The target is the Clostridium UPF0473 protein Cbei_1107, or possibly one domain of it: MDKEAKYVYIPDQEGNDVKFEVIIYFEIEKLKGQYIIATPAFEETDEAYAFKIFKDEDGSDIFIALEDDDEEFEMVLETYETLMNEDGLIEE

The starting binder is a nanobody, numbered sequentially along its chain: QVQLVESGGGLVQAGDSLRLACAASGIIDGIVTMGWFRQAPGKEREYIARINLILGTTYYADSVKGRYTISRDNAKNTAYLQMNSLKPEDTANYYCAARELRPGRELKVSYAYWGQGTQVTVSS

The predicted pose of the binder on its target:
């Protein structure tokens, strides 16, 4: 995924592409995974969602929503919290 | 927790430019977006612009696209709204707001913090 991407298009349950505003992109080295947190771009909403990024055979990105009871979702939230609230800097 | 202080409002003539600033202070680690809203007398509050503080991407309402530019100075935790080619219909109270990404069990991206507003009046 382009780390500077402003928007991504993700299919909903009916298969319709939905435009999402990307809020943050990060990698979790422990999981060897790449993730975004994103919100629907063209409606005023307070909802945000976490997605894991996969590569298709042709090199295009696939975004899979993480459910809020998923252990991986919890790890995404902990990583975000660490990066943002503690500045992500480790200096001893 | 987070305090937002707007400045730069005032009385200007049609065609003039004005630059608003919104300074954020306090515990700002969870703030991912800064945005501007406005409310004219007798009208509902209108979203006008926002900037993603992590990626730097910007988003504009159609009513101001091409005339307004939002930017941020990361070192000062300040967002700016450059307003060009002002019209009388831009007269409004302008509010800065900050969108917090809450990392709890529900993932929310809400405008949790609001400034007191700064008045912009555009006369002909």
């Amino acid at each position: 995924m382009d780390k500077e991407a402003k928007y991504v298009y993700i299919p909903d349950q009916e298969g319709n592409d939905v435009k999402f505003e990307v809020i943050i992109y990060f990698e979790i080295e422990k999981l060897k995974g790449q993730y975004i947190i994103a919100t629907p771009a063209f409606e005023e909403t307070d909802e945000a969602y976490a997605f894991k990024i996969f590569k298709d055979e042709d090199g295009s990105d696939i975004f899979i929503a993480l459910e809020d009871d998923d252990e991986e979702f919890e790890m995404v939230l902990e990583t975000y919290e660490t990066l943002m609230n503690e500045d992500g800097l480790i200096e001893e | 927790q987070v305090q937002l202080v707007e400045s730069g409002g005032g009385l200007v003539q049609a065609g003039d430019s004005l630059r608003l600033a919104c300074a954020a202070s306090g515990i700002i680690d969870g703030i991912v977006t800064m945005g501007w809203f406005r409310q004219a007398p007798g009208k509902e509050r209108e979203y006008i612009a926002r900037i993603n503080l992590i990626l730097g991407t910007t988003y504009y309402a159609d009513s101001v696209k091409g005339r307004y530019t939002i930017s941020r100075d990361n070192a000062k935790n300040t967002a700016y709204l450059q307003m060009n080619s002002l019209k009388p219909e831009d007269t409004a109270n302008y509010y800065c707001a900050a969108r917090e990404l809450r990392p709890g069990r529900e993932l929310k991206v809400s405008y949790a913090y609001w400034g007191q507003g700064t008045q912009v009046t555009v006369s002909s």

The site centers on the target's strand residues E21 to I24, which meet the binder's CDR2. CDR3 reaches a hydrophobic patch formed by target I37, A48, F73, L77 and Y80, beside the acidic loop carrying D46 and E47. All structures and outcomes here come from prediction rather than measurement. Mutations are always in the binder, and each mutant is made from the best design so far, called the template.

We begin with L55T in CDR2, where leucine rests on target V22. Its predicted affinity sinks below the template's, and no reliable pose emerges. Shorter, more polar threonine probably covers the valine less well.

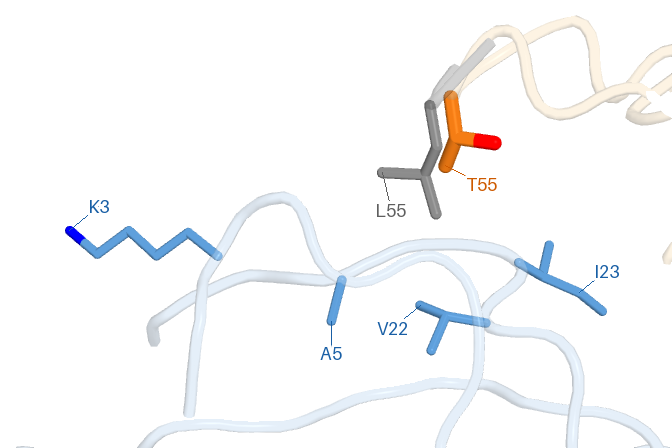
L55T near target V22 and I23, with the old side chain gray, the new one orange and target residues blue. Only one of the repeated predictions is pictured each time, with dashes for its possible hydrogen bonds; some don't hold up in repeat predictions, and the text doesn't count them.

Next, D29S is paired with V109P. D29 in CDR1 grazes target M84 and N85, while V109 in CDR3 packs against target I23 and A48 and hydrogen-bonds to D46, backbone to backbone. The modelled mutant looks like a far worse binder and cannot be placed confidently. Proline lacks a backbone NH, a possible cause, though neither mutation is isolated.

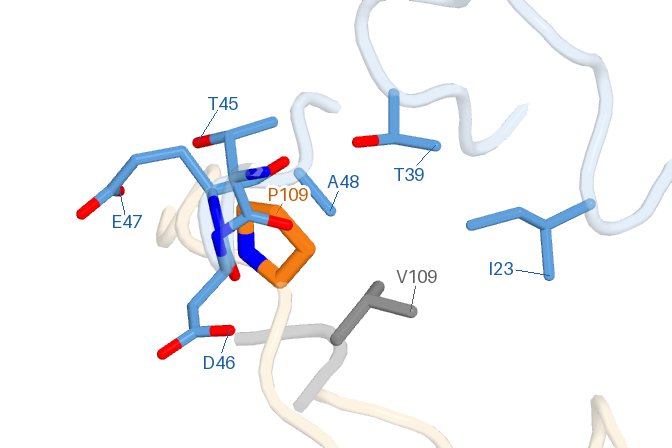
V109P laid onto the template's pose, near target I23, D46 and A48.

I28L alters a CDR1 residue with no steady target contact. The computed binding call is a gain, and this becomes the template. L28 reaches target L89, perhaps because leucine branches farther from the backbone. Binder Y59 also gains contacts with target K6 and E21, so the benefit may be partly indirect.

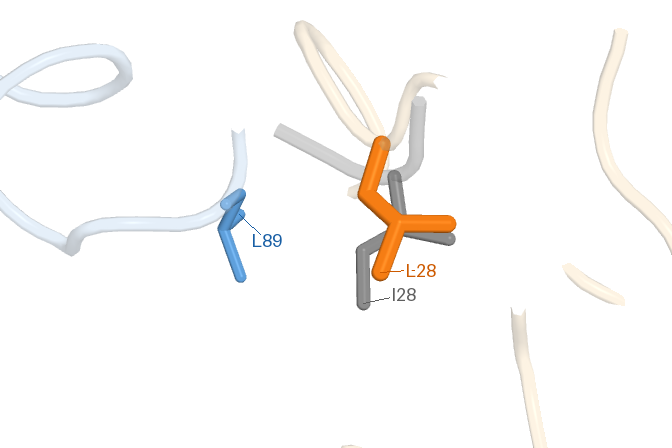
I28L beside target L89.

L28G with Y59K replaces both the leucine on target L89 and the tyrosine that lies against target K6, Y7 and E21 and bonds to the K6 backbone. Predicted affinity falls far below the template's, with no dependable pose. Either the lost packing or a positive charge near target K6 could be responsible.

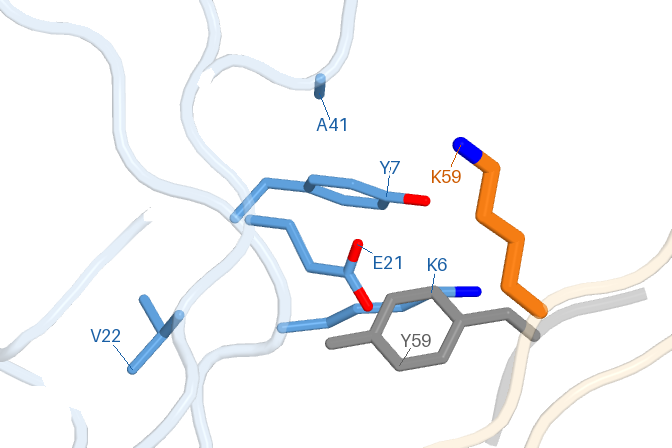
Y59K near target K6, Y7 and E21.

L28F with I31N changes the same leucine and a CDR1 isoleucine that brushes target M84. The prediction shows a much worse binder whose position is uncertain. An ill-fitting ring or a polar amide beside methionine might explain it.

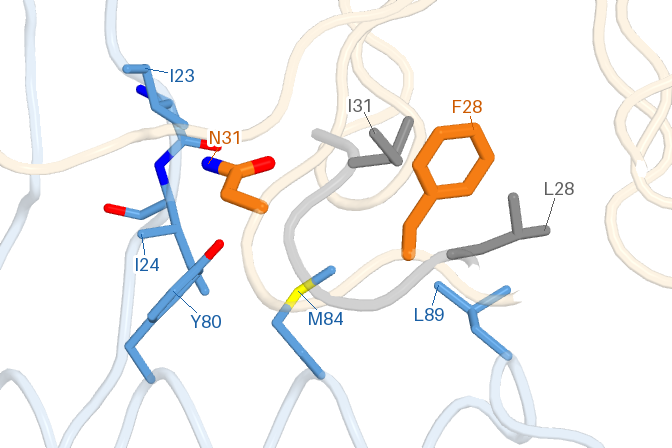
L28F and I31N laid onto the template's pose, near target M84 and L89.

Now consider R50Y with L107A. R50 in CDR2 forms a salt bridge with target E21. L107 in CDR3 pairs its backbone with target A48 and packs against A48, Y49, F73 and L77. The computed call is a large loss, without a settled pose. Removing the charge and shrinking the leucine could each contribute.

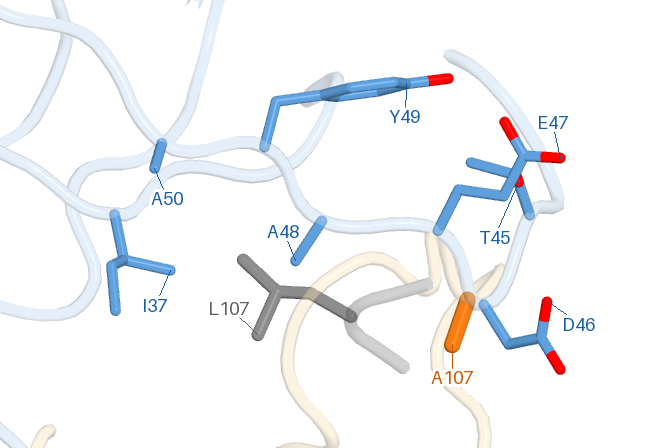
L107A laid onto the template's pose, near target I37, A48 and Y49.

D29I and V32S change a residue that skims target N85 and one that sits on target I23. Modelled affinity drops far below the template's, and the docking is unreliable. Serine may cover I23 poorly, but its effect cannot be separated from the isoleucine's.

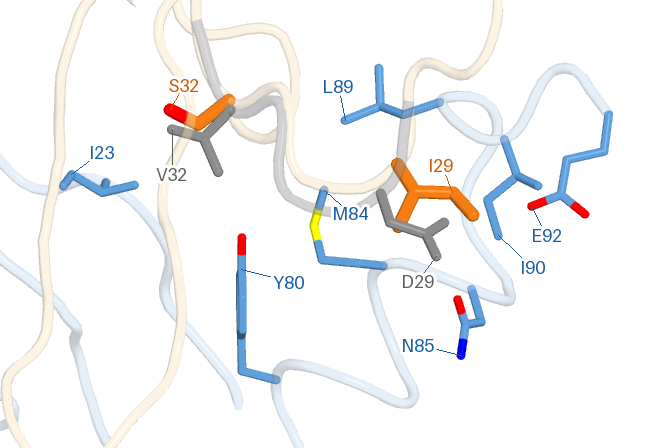
D29I and V32S near target I23, M84 and N85.

L107G alone removes the side chain lying against target A48, Y49, F73 and L77. It looks like a far weaker binder in the prediction, which finds no convincing pose. Glycine can still make backbone hydrogen bonds, so the likely costs are an unfilled hydrophobic patch and a looser loop.

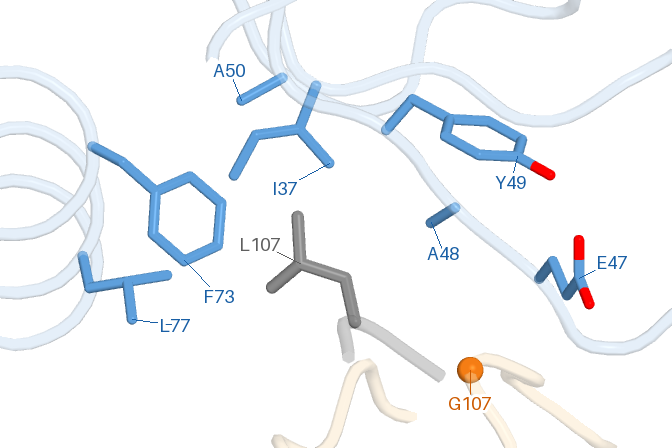
L107G laid onto the template's pose, near target A48, F73 and L77.

D29S returns with T33D. D29 only skims target N85, and T33 has no steady partner. The predicted call is a gain, and both mutations enter the template. S29 lightly touches target Y80, M84, N85 and G88, but D33 sits near the like-charged target E21, and binder N52 and Y59 lose hydrogen bonds to the target backbone. These contacts do not explain the improvement.

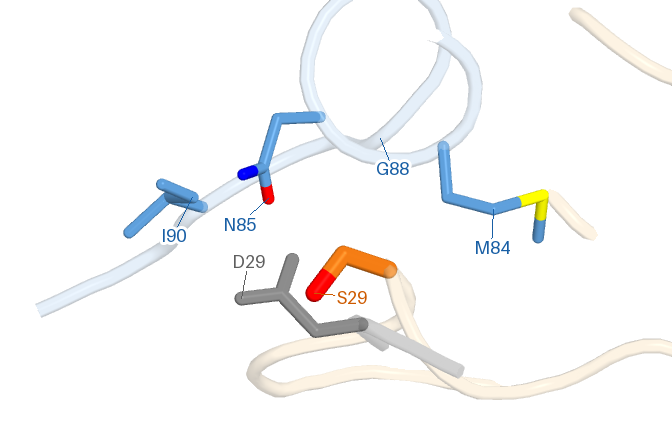
D29S near target M84, N85, G88 and I90.

V109H replaces the valine that touches target I23 and A48 and bonds to the D46 backbone. Expected affinity sinks far below the template's, leaving no trustworthy pose. A larger, polar ring probably fits this nonpolar spot badly.

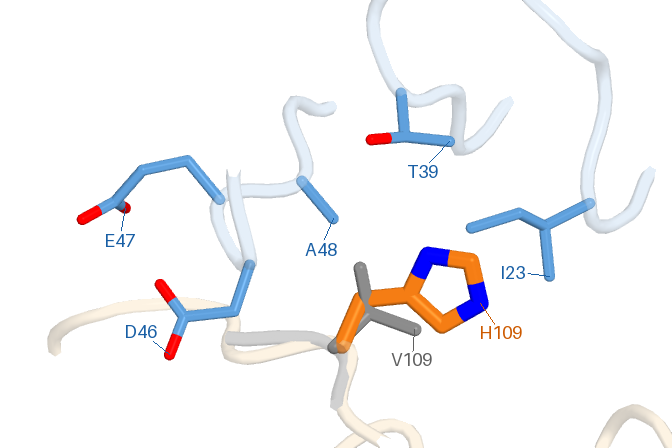
V109H near target I23, T39, D46 and A48.

G104A adds a methyl group where CDR3 just grazes target F73 and L77. As modelled, it looks neither better nor worse, so the template stays. Alanine touches the same residues just as lightly. Binder R105 gains a hydrogen bond to target D68 and a salt bridge with E74, to no evident benefit.

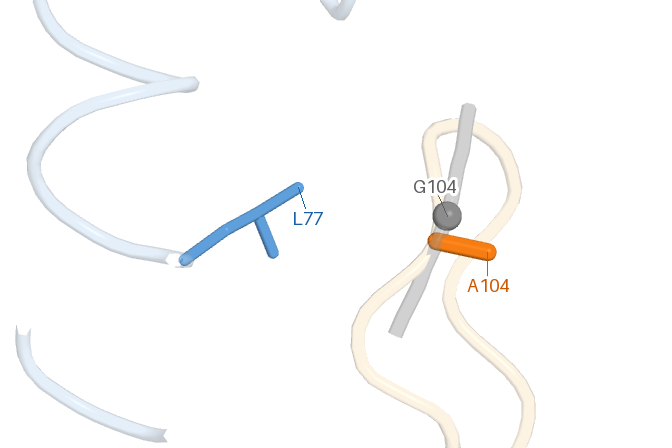
G104A beside target L77.

R50H with Y111F changes the arginine paired with target E21 and a CDR3 tyrosine with no steady target contact. The computed call is a gain, and both are carried forward. H50 hydrogen-bonds to E21, F111 remains off the interface, and binder Y59 recovers its bond to the target K6 backbone. A salt bridge from position 50 thus seems dispensable, though credit belongs to the pair.

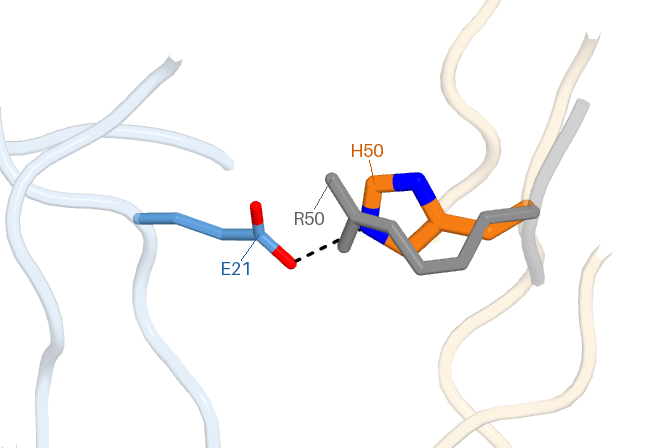
R50H beside target E21.

Next come L28W and D33H. L28 now only brushes target E91, and D33 lies near target E21. Predicted affinity falls below the template's. Yet W28 packs against target L89 and I90, and H33 hydrogen-bonds to E21. Attractive contacts do not guarantee a better design, and here they leave the loss unexplained.

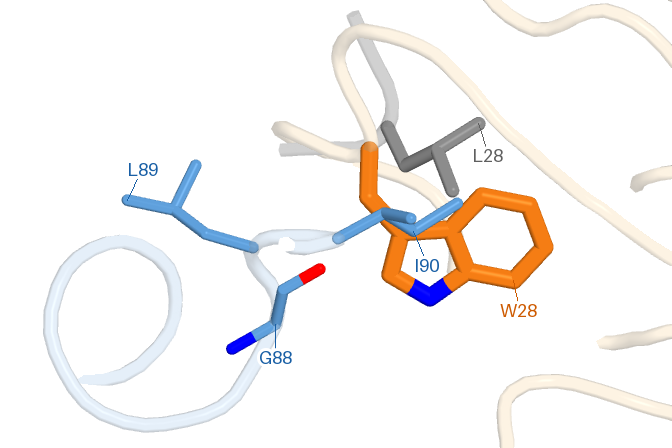
L28W near target G88, L89 and I90.

L28T with V109P changes the leucine near target E91 and the valine that now packs against target I23, T39 and A48 while bonding to D46. The modelled mutant looks far worse. T28 has no steady contact. P109 lies against target D46, E47 and A48 but loses the backbone bond and the I23 and T39 packing, while binder K108 loses its salt bridge to D46. Proline plausibly disrupts this stretch, although threonine may contribute.

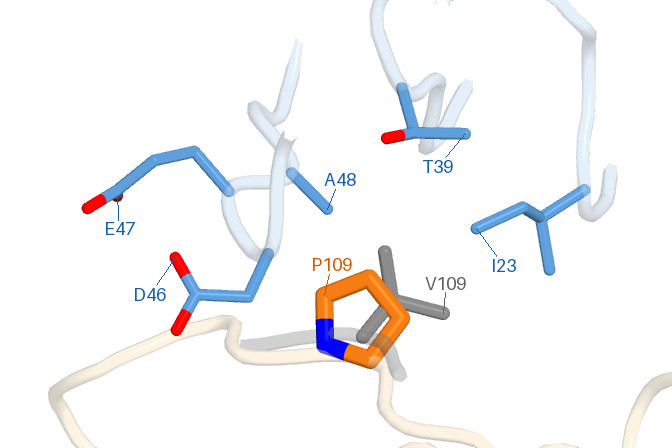
V109P near target I23, T39, D46 and A48.

L28T with V109D gives up the same leucine and valine. The predicted call is a large loss. The pose shifts, T28 again has no steady partner, D109 merely grazes target T45, and binder K108 parts from target D46. Repulsion from the acidic loop is a reasonable suspect.

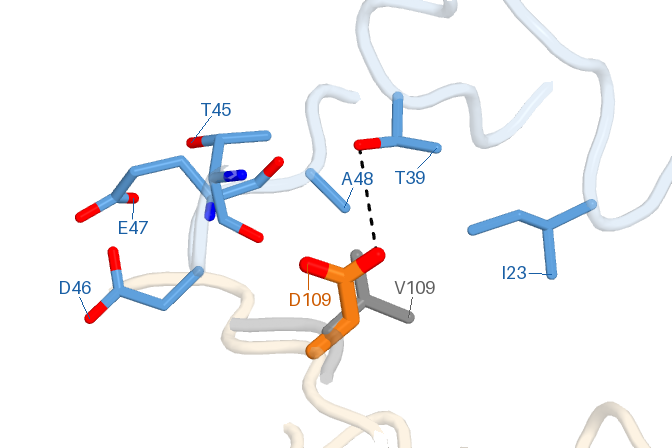
V109D near target T45, D46 and E47.

V109G alone strips away the side chain touching target I23, T39 and A48. Computed affinity slips below the template's. The backbone bond to target D46 survives, but the pose moves and binder K108 loses its hold on D46. Valine's packing apparently helps position the loop.

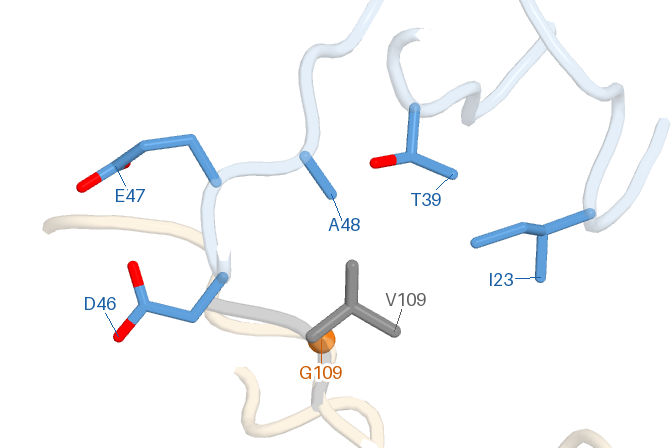
V109G near target I23, T39, D46 and A48.

R99H with L107W changes the CDR3 arginine salt-bridged to target E21 and the leucine on the hydrophobic patch. The prediction shows a worse binder. H99 has no steady contact. W107 keeps the bond to target A48 and packs against I37, F73, L77 and Y80, while binder V109 loses contact with A48. The missing salt bridge or crowding by tryptophan could be the cause.

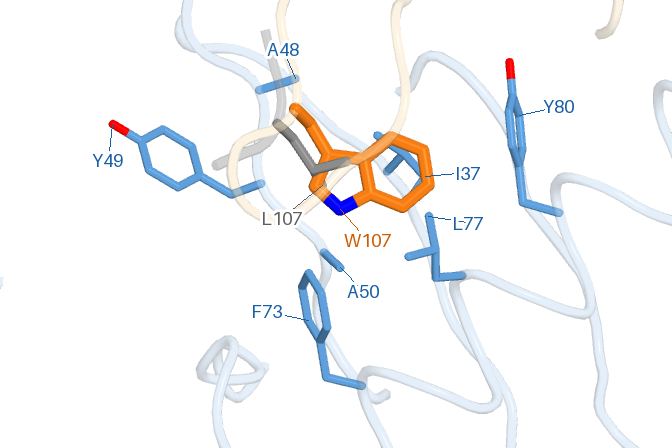
L107W near target I37, A48, F73, L77 and Y80.

Y59S with L107I replaces the tyrosine on target K6, Y7 and E21 and the same leucine. The computed call is no change, and the template is kept. S59 only brushes target Y7, while I107 preserves leucine's contacts and adds target I37. Isoleucine seems an adequate substitute and the tyrosine not essential, though opposing effects might cancel.

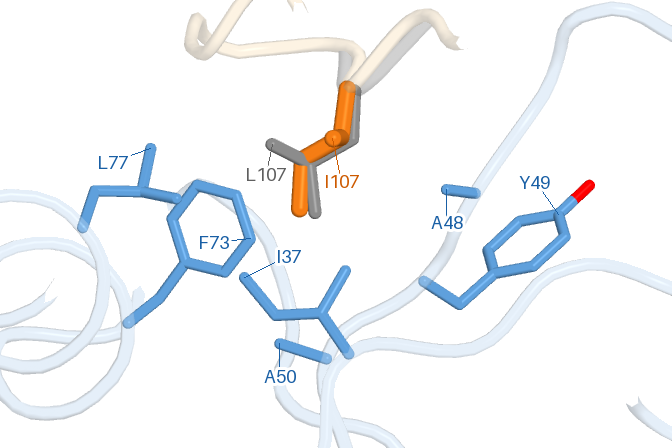
L107I near target I37, A48, Y49, F73 and L77.

N52G with V109L changes the CDR2 asparagine bonded to the target I23 backbone and the valine on target I23, T39 and A48. Predicted affinity sinks far below the template's. G52 has no steady contact, and L109 keeps target T39 and D46 but leaves I23 and A48. The pose shifts, and binder T58 and Y59 lose their bonds to target K6. Either mutation could have displaced the binder.

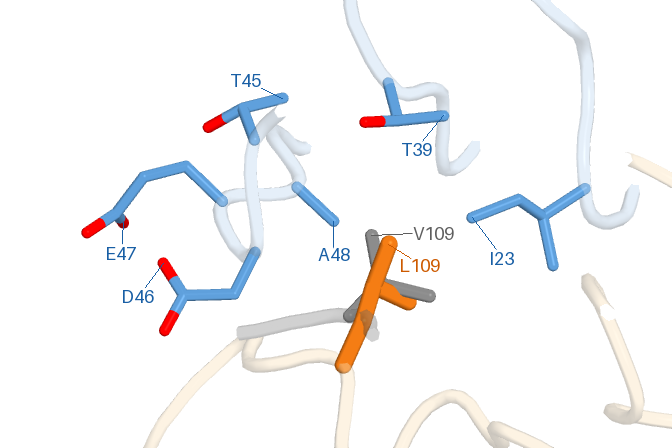
V109L near target I23, T39, D46 and A48.

The best design carries I28L, D29S, T33D, R50H and Y111F. It is predicted to bind far better than the start, with a confidently modelled interface: QVQLVESGGGLVQAGDSLRLACAASGILSGIVDMGWFRQAPGKEREYIAHINLILGTTYYADSVKGRYTISRDNAKNTAYLQMNSLKPEDTANYYCAARELRPGRELKVSFAYWGQGTQVTVSS

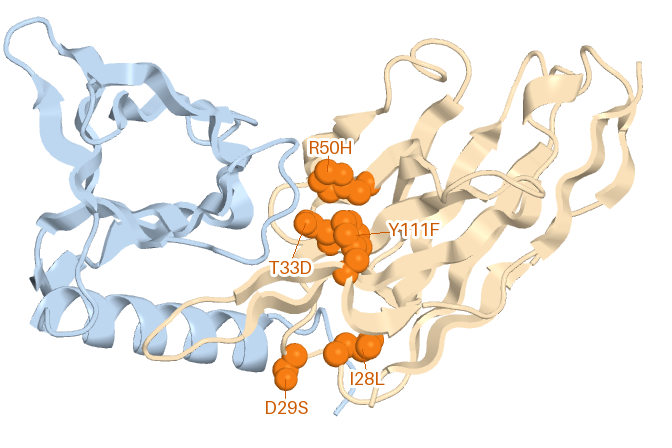
The final complex, with the target pale blue, the binder pale orange and side chains that differ from the start as orange spheres.

For this target, the predictions favor a CDR3 that combines hydrophobic packing with backbone hydrogen bonds. Binder position 107 wants leucine, or perhaps isoleucine, against target A48, Y49, F73 and L77. Position 109 wants a compact valine against target I23, T39 and A48, with its backbone bonded to D46. Between them, binder K108 meets the acidic D46 and E47.

Along the target's strand, the favored design keeps binder L55 on V22, binder V32 on I23, and binder N52 bonded to the I23 backbone. Binder R99 and H50 give target E21 a salt bridge and a hydrogen bond. Of these, only L55 is tested alone. At the edge, the predictions prefer leucine to isoleucine at binder position 28. They argue against threonine at 55, glycine at 107, and histidine or glycine at 109, and paired mutations also cast doubt on proline and aspartate at 109.